The target was a myelin P2 protein-like protein from Comatulida.

Target sequence: MPSADKFVGVYGLHKSENFDEYMKALGVGMILRNLGNTAKPTLTVTANGDSLKFFSQTTLKNTTIEFTIGKEAESSTMDGRKIKSTVVWDGEKLKEVQVSVDGKGKTTTIEREMNDEGDLVITCTVDNIVGVRVYRKK

Starting minibinder: MLEGLSEEEAEELFLKSALRLRDFIKNNASPEAIKRAIEALKEAFKALLRAKGKPESELEEVDRDYSGPGVIAQIKEFFGLK

This is the structural model for those sequences.
């Protein structure tokens, strides 16, 4: 069984590919997209059993994402959707499908995995648009 | 003015301008002060696009597409105000 402990660490953003198009497809305006792209995060990942916490710190704001693997939860996305999701293992990846609770928002997929270089790779998909952020340990 | 900024200088100005607008909104600054802060944010953003070598058409998009009320709503959403 894979272990959530492999994701634990303190990371800086190393690379961001096509994430602007992902956010644009979700209706995020140009200024907000560029604020998010310009503010460089420090991402602290901690684990307690199957529970994970992703704490992102930037000059502009701090945000926290928490989940327990296998447990369905409701939350809100940055683009304003209220969603239901369950984070599950898909091989060595954590996979999350975010479904709008009111049926009116877009469905997004979030995948989290470690690459061969020890980076945390977070892949976000909406429609046919795939945005990737690569976080490297500090 | 805003000409000749490095990418890093333009990034810093852009972030600072957003924080200033946040503070004006949060503290219920006058409509005129908020309007000036919005224009400063737009100018800082255009300086950033210019530093990145974006075409003039993209800079003109900033002037065309961003109204005061729309920018205020976006900033409130981004910073979790109200």
């Amino acid at each position: 069984m894979p272990s959530a402990d492999k994701f634990v660490g303190v990371y800086g953003l190393h690379k961001s590919e096509n994430f602007d198009e992902y956010m644009k497809a979700l209706g995020v305006g140009m200024i907000l997209r560029n604020l998010g792209n310009t503010a460089k995060p420090t991402l602290t990942v901690t684990a307690n059993g199957d529970s994970l916490k992703f704490f992102s710190q930037t000059t502009l704001k701090n945000t926290t994402i928490e989940f327990t693997i296998g447990k369905e939860a409701e939350s809100s996305t940055m683009d304003g959707r209220k969603i239901k999701s369950t984070v599950v293992w898909d091989g060595e990846k954590l996979k999350e499908v975010q479904v709008s609770v009111d049926g009116k928002g877009k469905t997004t997929t979030i995948e989290r995995e470690m690459n061969d270089e020890g980076d945390l790779v977070i892949t976000c998909t909406v429609d046919n648009i795939v945005g990737v952020r690569v976080y490297r340990k500090k | 003015m805003l000409e000749g900024l490095s990418e890093e200088e333009a990034e810093e100005l852009f972030l600072k301008s957003a924080l200033r607008l946040r503070d004006f909104i949060k503290n219920n600054a006058s409509p005129e002060a908020i309007k000036r802060a919005i224009e400063a944010l737009k100018e800082a953003f255009k300086a950033l696009l210019r530093a990145k070598g974006k075409p003039e058409s993209e800079l003109e998009e900033v002037d065309r597409d961003y109204s005061g009320p729309g920018v205020i709503a976006q900033i409130k959403e981004f910073f979790g105000l109200k």

All structures and binding outcomes here are computational predictions, and none came from an assay.

## Step 1: Phe14Tyr + Tyr66Val + Gln74Asp

Binder Phe14, in helix 1, lay against target Ile31, Asn34, Leu35 and Thr38. The loop residue Tyr66 touched target Met30 and Ile31, hydrogen-bonding to the latter's backbone, and Gln74 in helix 4 met target Leu32.

The mutant was predicted to bind less avidly than the running best, still the starting design. Tyr14 gained a hydrogen bond to the Ile31 backbone but left Thr38, Val66 lost its hydrogen bond, and Asp74 stayed on Leu32. Added polarity beside this greasy target helix may have hurt, though no substitution was isolated.

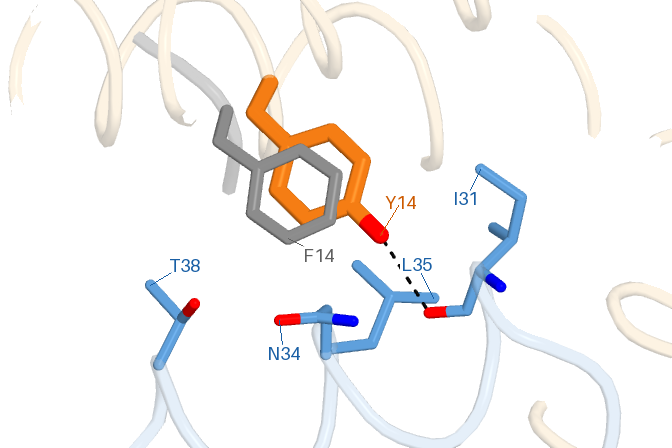
Phe14Tyr beside target Ile31, Asn34, Leu35 and Thr38, with the old side chain gray, the new one orange and target residues blue. Only one of the repeated predictions is pictured each time, with dashes for its possible hydrogen bonds; some don't hold up in repeat predictions, and the text doesn't count them.

## Step 2: Val62Tyr + Tyr66Met + Phe78Met

Binder Val62, in helix 3, only grazed target Met30, which Tyr66 also touched. Phe78 in helix 4 spanned target Leu32, Leu35, Leu60 and Lys61.

Predicted affinity went sharply down. Tyr62 reached Met30, but Met66 held only Ile31, and Met78 kept just Leu32 and a backbone hydrogen bond to Lys61. Losing the broad ring that bridged the target's helix and loop was a plausible cause.

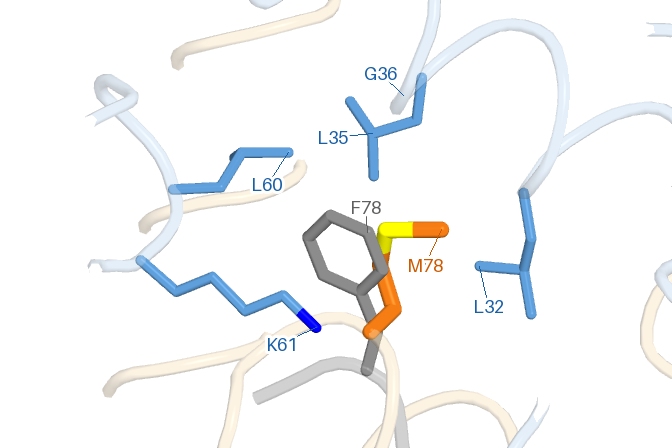
Phe78Met with target Leu32, Leu35, Gly36, Leu60 and Lys61.

## Step 3: Leu15Asn + Gln74Arg + Phe78Tyr

Binder Leu15, in helix 1, covered target Thr38, Ala39 and Leu60, while Gln74 and Phe78 shared target Leu32.

Introduced into the running best, these substitutions produced a loss in modelled binding. Asn15 and Arg74 made only glancing contact, and Tyr78 no longer reached Leu60. A new hydrogen bond from binder Arg22 to the target Thr59 backbone apparently could not repay the lost nonpolar packing.

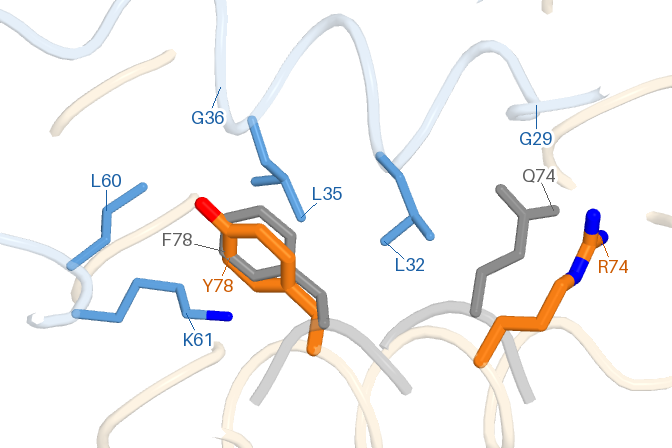
Phe78Tyr and Gln74Arg near target Leu32, Leu35, Leu60 and Lys61.

## Step 4: Glu11Thr + Leu19Tyr

Along binder helix 1, Glu11 rested on target Thr38 and Leu19 on target Leu60.

The variant's computed affinity sank far below the running best. Thr11 hardly reached Thr38, whereas Tyr19 kept Leu60, added target Thr59 and hydrogen-bonded to its backbone. The contacts did not explain so large a drop.

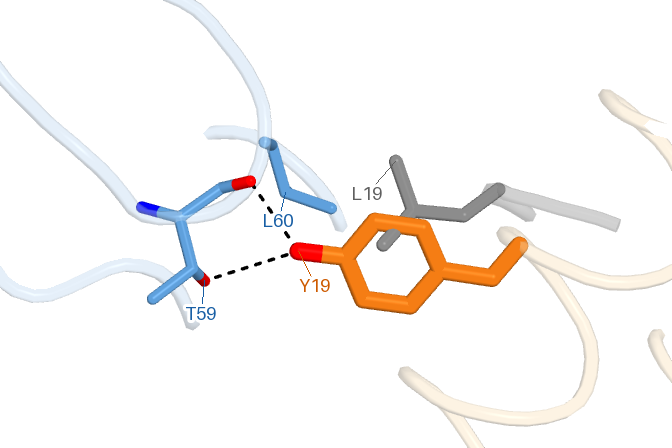
Leu19Tyr with target Thr59 and Leu60.

## Step 5: Val62Leu + Gln74Glu + Glu77Ile

Binder Val62 skimmed target Met30, Gln74 sat on target Leu32, and Glu77 in helix 4 brushed target Gly80.

This binder was predicted to outbind the running best, and all three substitutions were carried forward. Leu62 settled against target Met30 and Ile31, and Ile77 against target Leu32 and Asp79. Glu74 touched target Gly29 and Ile31 and hydrogen-bonded to the backbones of Ile31 and Leu32. A carboxylate suits the exposed amides at the start of a helix, and better nonpolar coverage probably helped, but the credit belonged to the set.

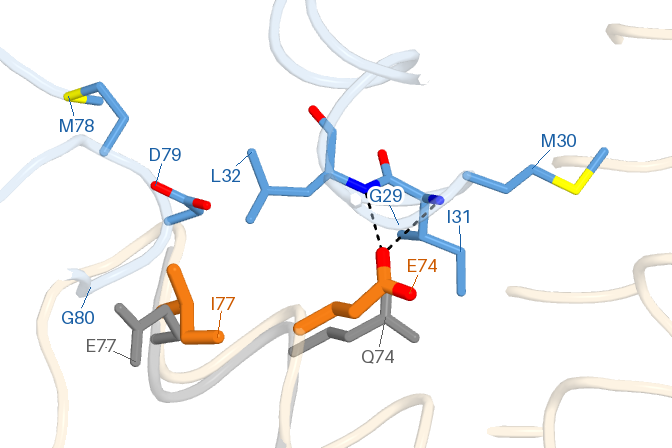
Gln74Glu and Glu77Ile near target Gly29, Ile31, Leu32, Asp79 and Gly80.

## Step 6: Tyr66Phe

Binder Tyr66 now lay across target Gly29, Met30 and Ile31, hydrogen-bonding to the Met30 backbone.

Judged against the running best, Tyr66Phe conferred essentially no change in predicted binding and was not kept. Phe66 touched only Ile31, while binder Glu74 picked up a hydrogen bond to the Met30 backbone. The hydroxyl seemed dispensable, perhaps because Glu74 stood in for it.

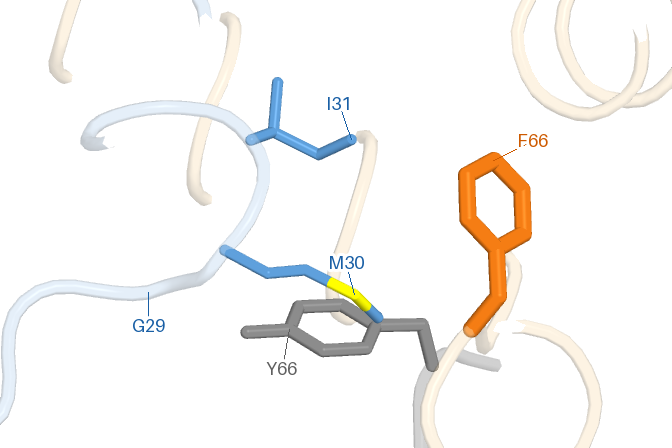
Tyr66Phe with target Gly29, Met30 and Ile31.

## Step 7: Glu74Asp

Binder Glu74 contacted target Gly29 and Ile31 and bonded to the Ile31 and Leu32 backbones.

The Glu74Asp mutant was expected to bind less avidly than the running best. Asp74 touched and hydrogen-bonded to Leu32 alone, and binder Tyr66 lost its packing on target Met30. With the charge unchanged, the shorter reach was the likely problem.

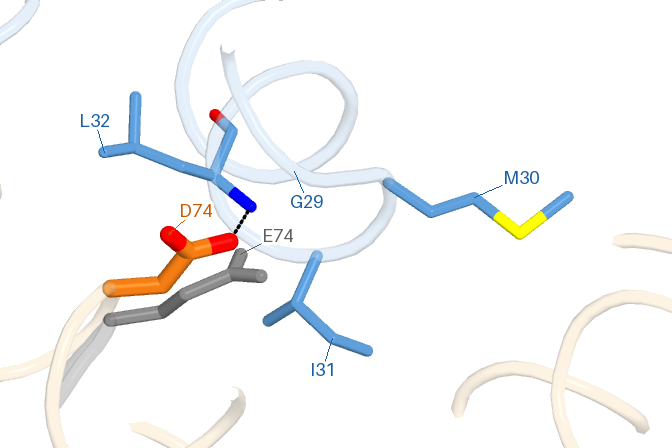
Glu74Asp with target Gly29, Met30, Ile31 and Leu32.

## Step 8: Phe45Leu

Binder Phe45, in helix 2, pressed against target Met30, Ile31 and Asn34.

Predicted affinity went up, and Phe45Leu joined the running best. Leu45 touched only Asn34, and binder Tyr66 and Val71 lost Ile31, although Glu74 gained packing on target Leu32. A gain with less contact is hard to explain, but the smaller side chain may have relieved crowding against the target helix.

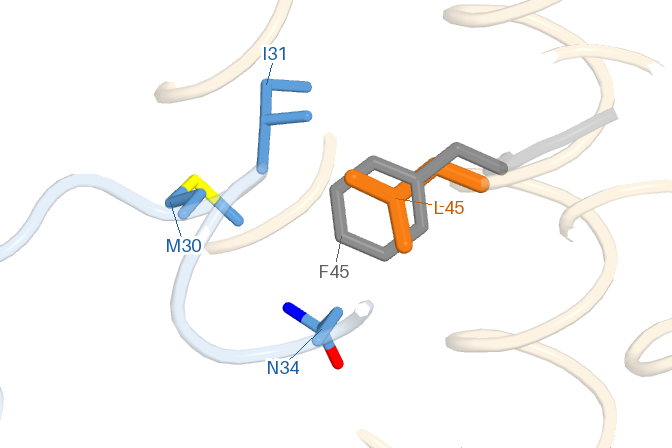
Phe45Leu with target Met30, Ile31 and Asn34.

## Step 9: Leu45Trp + Glu61Gln

Binder Leu45 met target Asn34, and Glu61 in helix 3 leaned on target Met30.

Introduced into the running best, the pair produced a large loss in computed binding. Trp45 reached target Met30, Ile31 and Asn34 and hydrogen-bonded to Asn34, while Gln61 had no lasting contact. The result fitted the idea that position 45 disliked bulk, though Gln61 could have contributed.

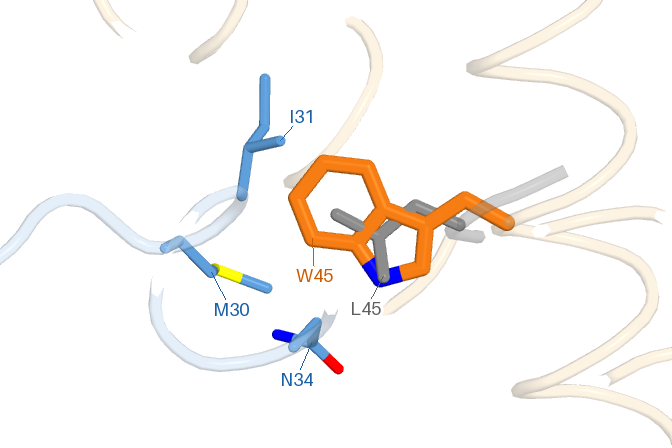
Leu45Trp with target Met30, Ile31 and Asn34.

## Step 10: Leu15Phe + Glu61Trp + Tyr66Leu

Binder Leu15 touched target Thr38 and Leu60, Glu61 touched target Met30, and Tyr66 covered target Gly29 and Met30, bonding to the latter's backbone.

The variant's predicted affinity stayed about level with the running best, which was retained. Phe15 added target Leu35 and Ala39, Trp61 found no stable partner, and Leu66 shifted to target Ile31. Binder Glu74 again took up the Met30 backbone. Either each substitution was tolerated or their effects cancelled.

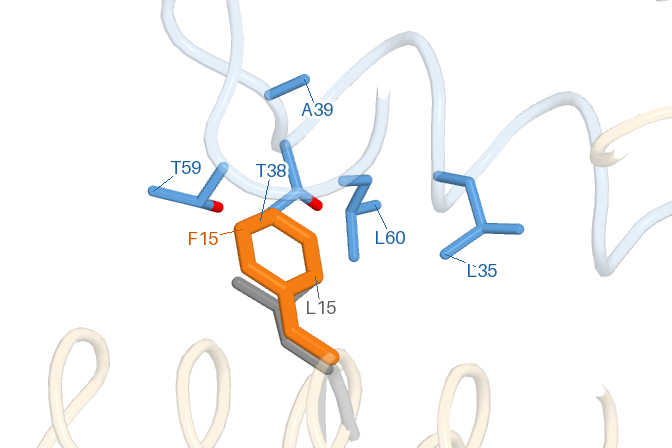
Leu15Phe among target Leu35, Thr38, Ala39, Thr59 and Leu60.

## Step 11: Leu62Met + Ile77Trp

Binder Leu62 rested on target Met30, and Ile77 on target Leu32 and Asp79.

This binder underperformed the running best in the predictions. Met62 kept Met30, but Trp77 lost Asp79, and binder Glu74 lost packing on target Gly29 and Ile31. The large indole may have unsettled helix 4, although the more flexible methionine could also have been costly.

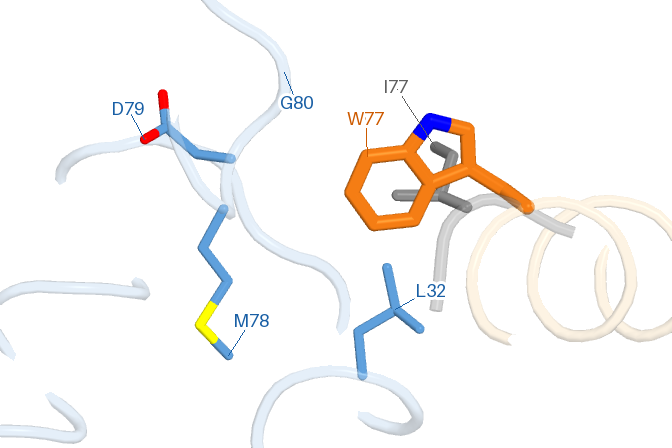
Ile77Trp with target Leu32, Met78, Asp79 and Gly80.

## Step 12: Glu61Leu

Binder Glu61 lay against target Met30.

Judged against the running best, Glu61Leu conferred no clear change in modelled binding and was left out. Leu61 made no persistent contact, while binder Tyr66 regained target Ile31. Position 61 therefore seemed to contribute little, pointing to Trp45 as the likelier problem in step 9.

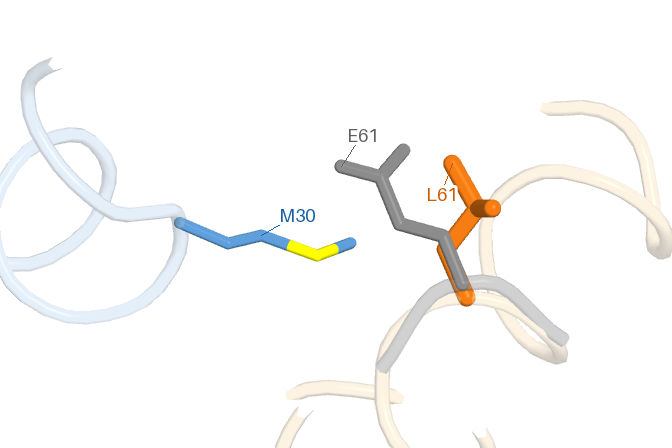
Glu61Leu with target Met30.

## Step 13: Phe14Leu + Leu45Trp + Phe79Ile

Binder Phe14 sat on target Asn34 and Leu35, Leu45 on Asn34, and Phe79 in helix 4 on target Leu60.

The mutant was predicted to bind far less avidly than the running best. No reliable bound arrangement emerged, so its contacts could not be read. Removing two aromatic rings while restoring bulk at 45 may have spoiled the overall fit.

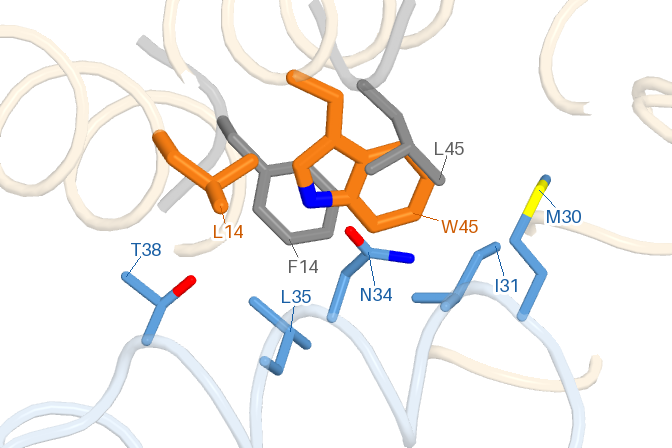
Leu45Trp and Phe14Leu near target Met30, Ile31, Asn34, Leu35 and Thr38.

## Step 14: Leu41Phe + Ser67Asp

Binder Leu41, in helix 2, only just reached target Ile31, and the loop residue Ser67 had no regular target contact.

Predicted affinity rose, and both substitutions entered the running best. Phe41 packed against target Ile31 and Leu35, while Asp67 stayed off the target. Binder Phe14, Leu15 and Leu62 regained target Thr38, Ala39 and Ile31, respectively, though Glu74 lost its Ile31 hydrogen bond. The ring probably filled a hydrophobic gap, but an indirect effect of Asp67 remained possible.

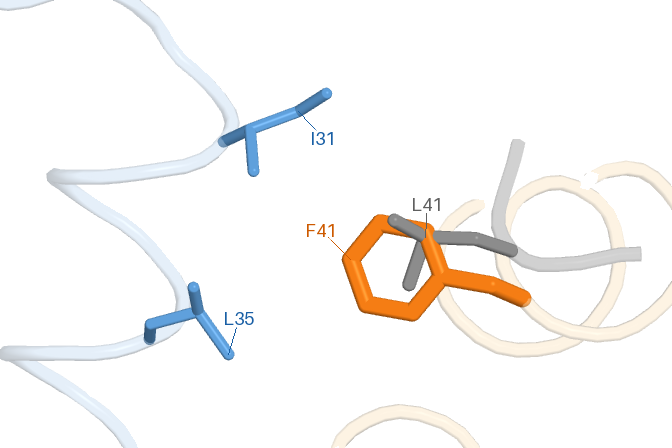
Leu41Phe with target Ile31 and Leu35.

## Step 15: Glu74Gln

Binder Glu74 lay against target Ile31 and Leu32, hydrogen-bonding to the Leu32 backbone.

Introduced into the running best, Glu74Gln produced no net change in predicted binding, so Glu74 stayed. Gln74 kept the packing without the hydrogen bond. Together with step 7, this suggested that length mattered more here than charge or that bond.

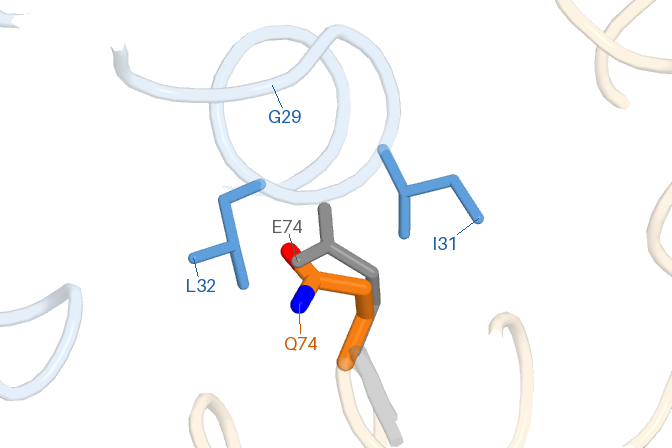
Glu74Gln with target Gly29, Ile31 and Leu32.

## Step 16: Leu15Glu + Tyr66Phe + Val71Asp

Binder Leu15 covered target Thr38, Ala39 and Leu60. Tyr66 touched target Met30 and Ile31, and Val71 in helix 4 also met Ile31.

The variant's computed affinity fell far below the running best. Glu15 traded Ala39 for target Thr59, Phe66 lost Met30, and Asp71 remained against Ile31. Since Tyr66Phe alone had been neutral earlier, the likelier cost was stripping water from two carboxylates beside nonpolar side chains.

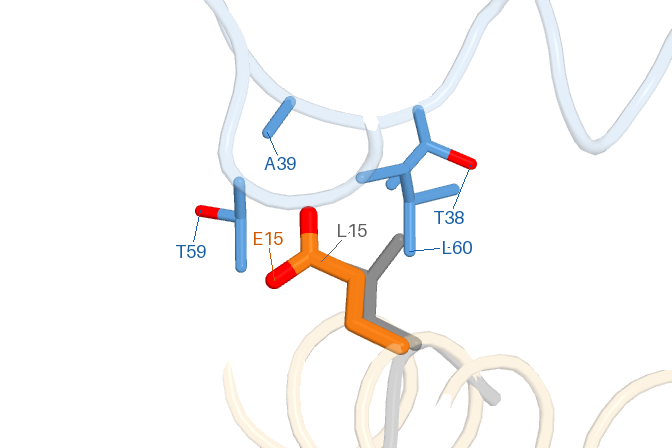
Leu15Glu with target Thr38, Ala39, Thr59 and Leu60.

## Step 17: Leu15Ile + Glu58Lys + Phe79Leu

Binder Leu15 and Phe79 both touched target Leu60, while Glu58 in helix 3 grazed target Met30.

This binder was expected to underperform the running best. Ile15 touched target Thr38 and Thr59 but left Ala39 and Leu60, and Leu79 only skimmed Leu60 and target Lys61. Lys58 reached Met30 but sat close to target Lys24. Both uncovering Leu60 and repulsion between the lysines could have contributed.

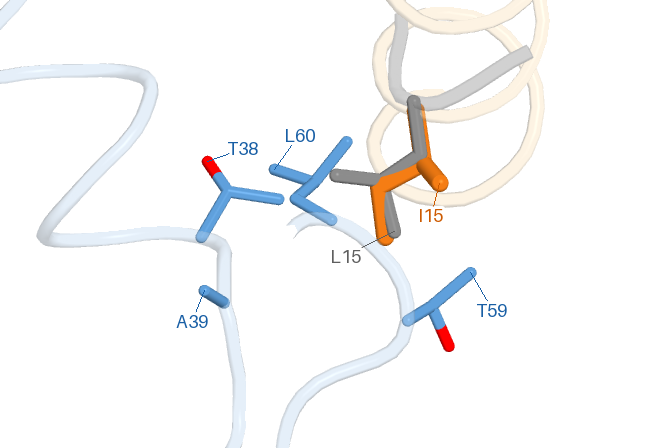
Leu15Ile with target Thr38, Ala39, Thr59 and Leu60.

## Step 18: Ala18Phe + Leu49Phe + Glu61Gly

All three binder residues made marginal contact: Ala18 in helix 1 with target Leu35 and Leu60, Leu49 in helix 2 with target Met30 and Asn34, and Glu61 with Met30.

Judged against the running best, the set conferred diminished predicted binding. Phe18 met Leu35, Phe49 met Asn34 and Gly61 had no firm contact. Binder Leu15 lost target Ala39, while Leu62 and Glu74 lost packing on target Ile31. The rings may have displaced their neighbours, and glycine may have weakened helix 3.

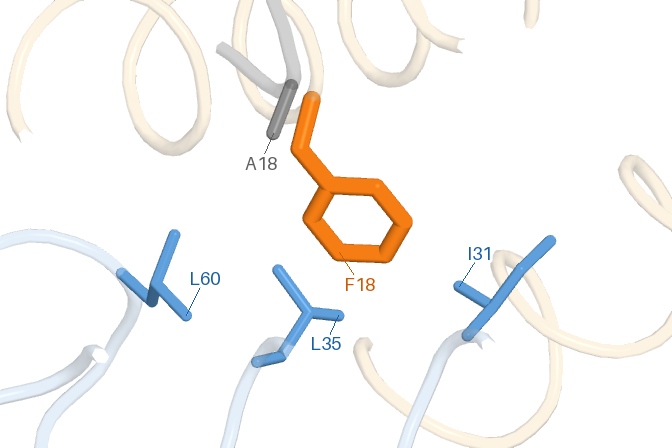
Ala18Phe with target Ile31, Leu35 and Leu60.

## The final design and what the target wants

The overall best came from step 14 and carried Leu41Phe + Phe45Leu + Val62Leu + Ser67Asp + Gln74Glu + Glu77Ile. It was predicted to bind far better than the start, with a confidently modelled interface.

Final sequence: MLEGLSEEEAEELFLKSALRLRDFIKNNASPEAIKRAIEAFKEALKALLRAKGKPESELEELDRDYDGPGVIAEIKIFFGLK

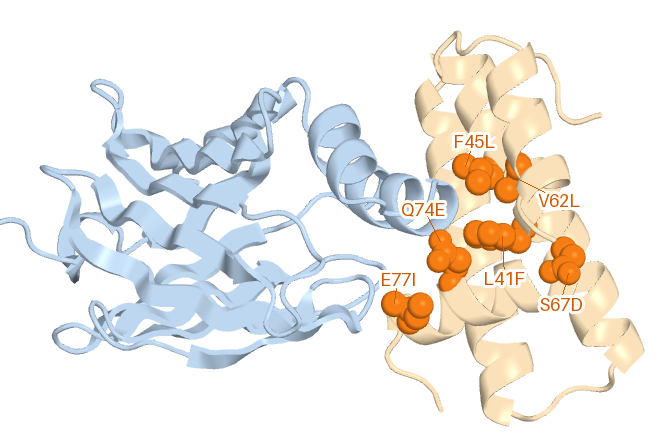
The whole final complex, with the target pale blue, the binder pale orange and side chains that differ from the start as orange spheres.

The predictions favored nonpolar coverage of target Met30, Ile31, Leu32 and Leu35 on the helix and Leu60 on a nearby loop. On the binder, that meant phenylalanine at 14, 41, 78 and 79, leucine at 15, 19 and 62, valine at 71 and isoleucine at 77, although these were only tested in combinations. The clearest single-substitution preferences were leucine over phenylalanine at 45 and glutamate over aspartate at 74, where the equally long glutamine also served. Position 61 was permissive, and 66 did not need its hydroxyl.

The predictions disfavored designs with tryptophan at 45 or 77, polar or charged side chains at 15 or 71, smaller replacements for Phe78 or Phe79, or a lysine near target Lys24. Extra contacts and hydrogen bonds did not reliably improve modelled binding, and side chains sized to their space generally fared best.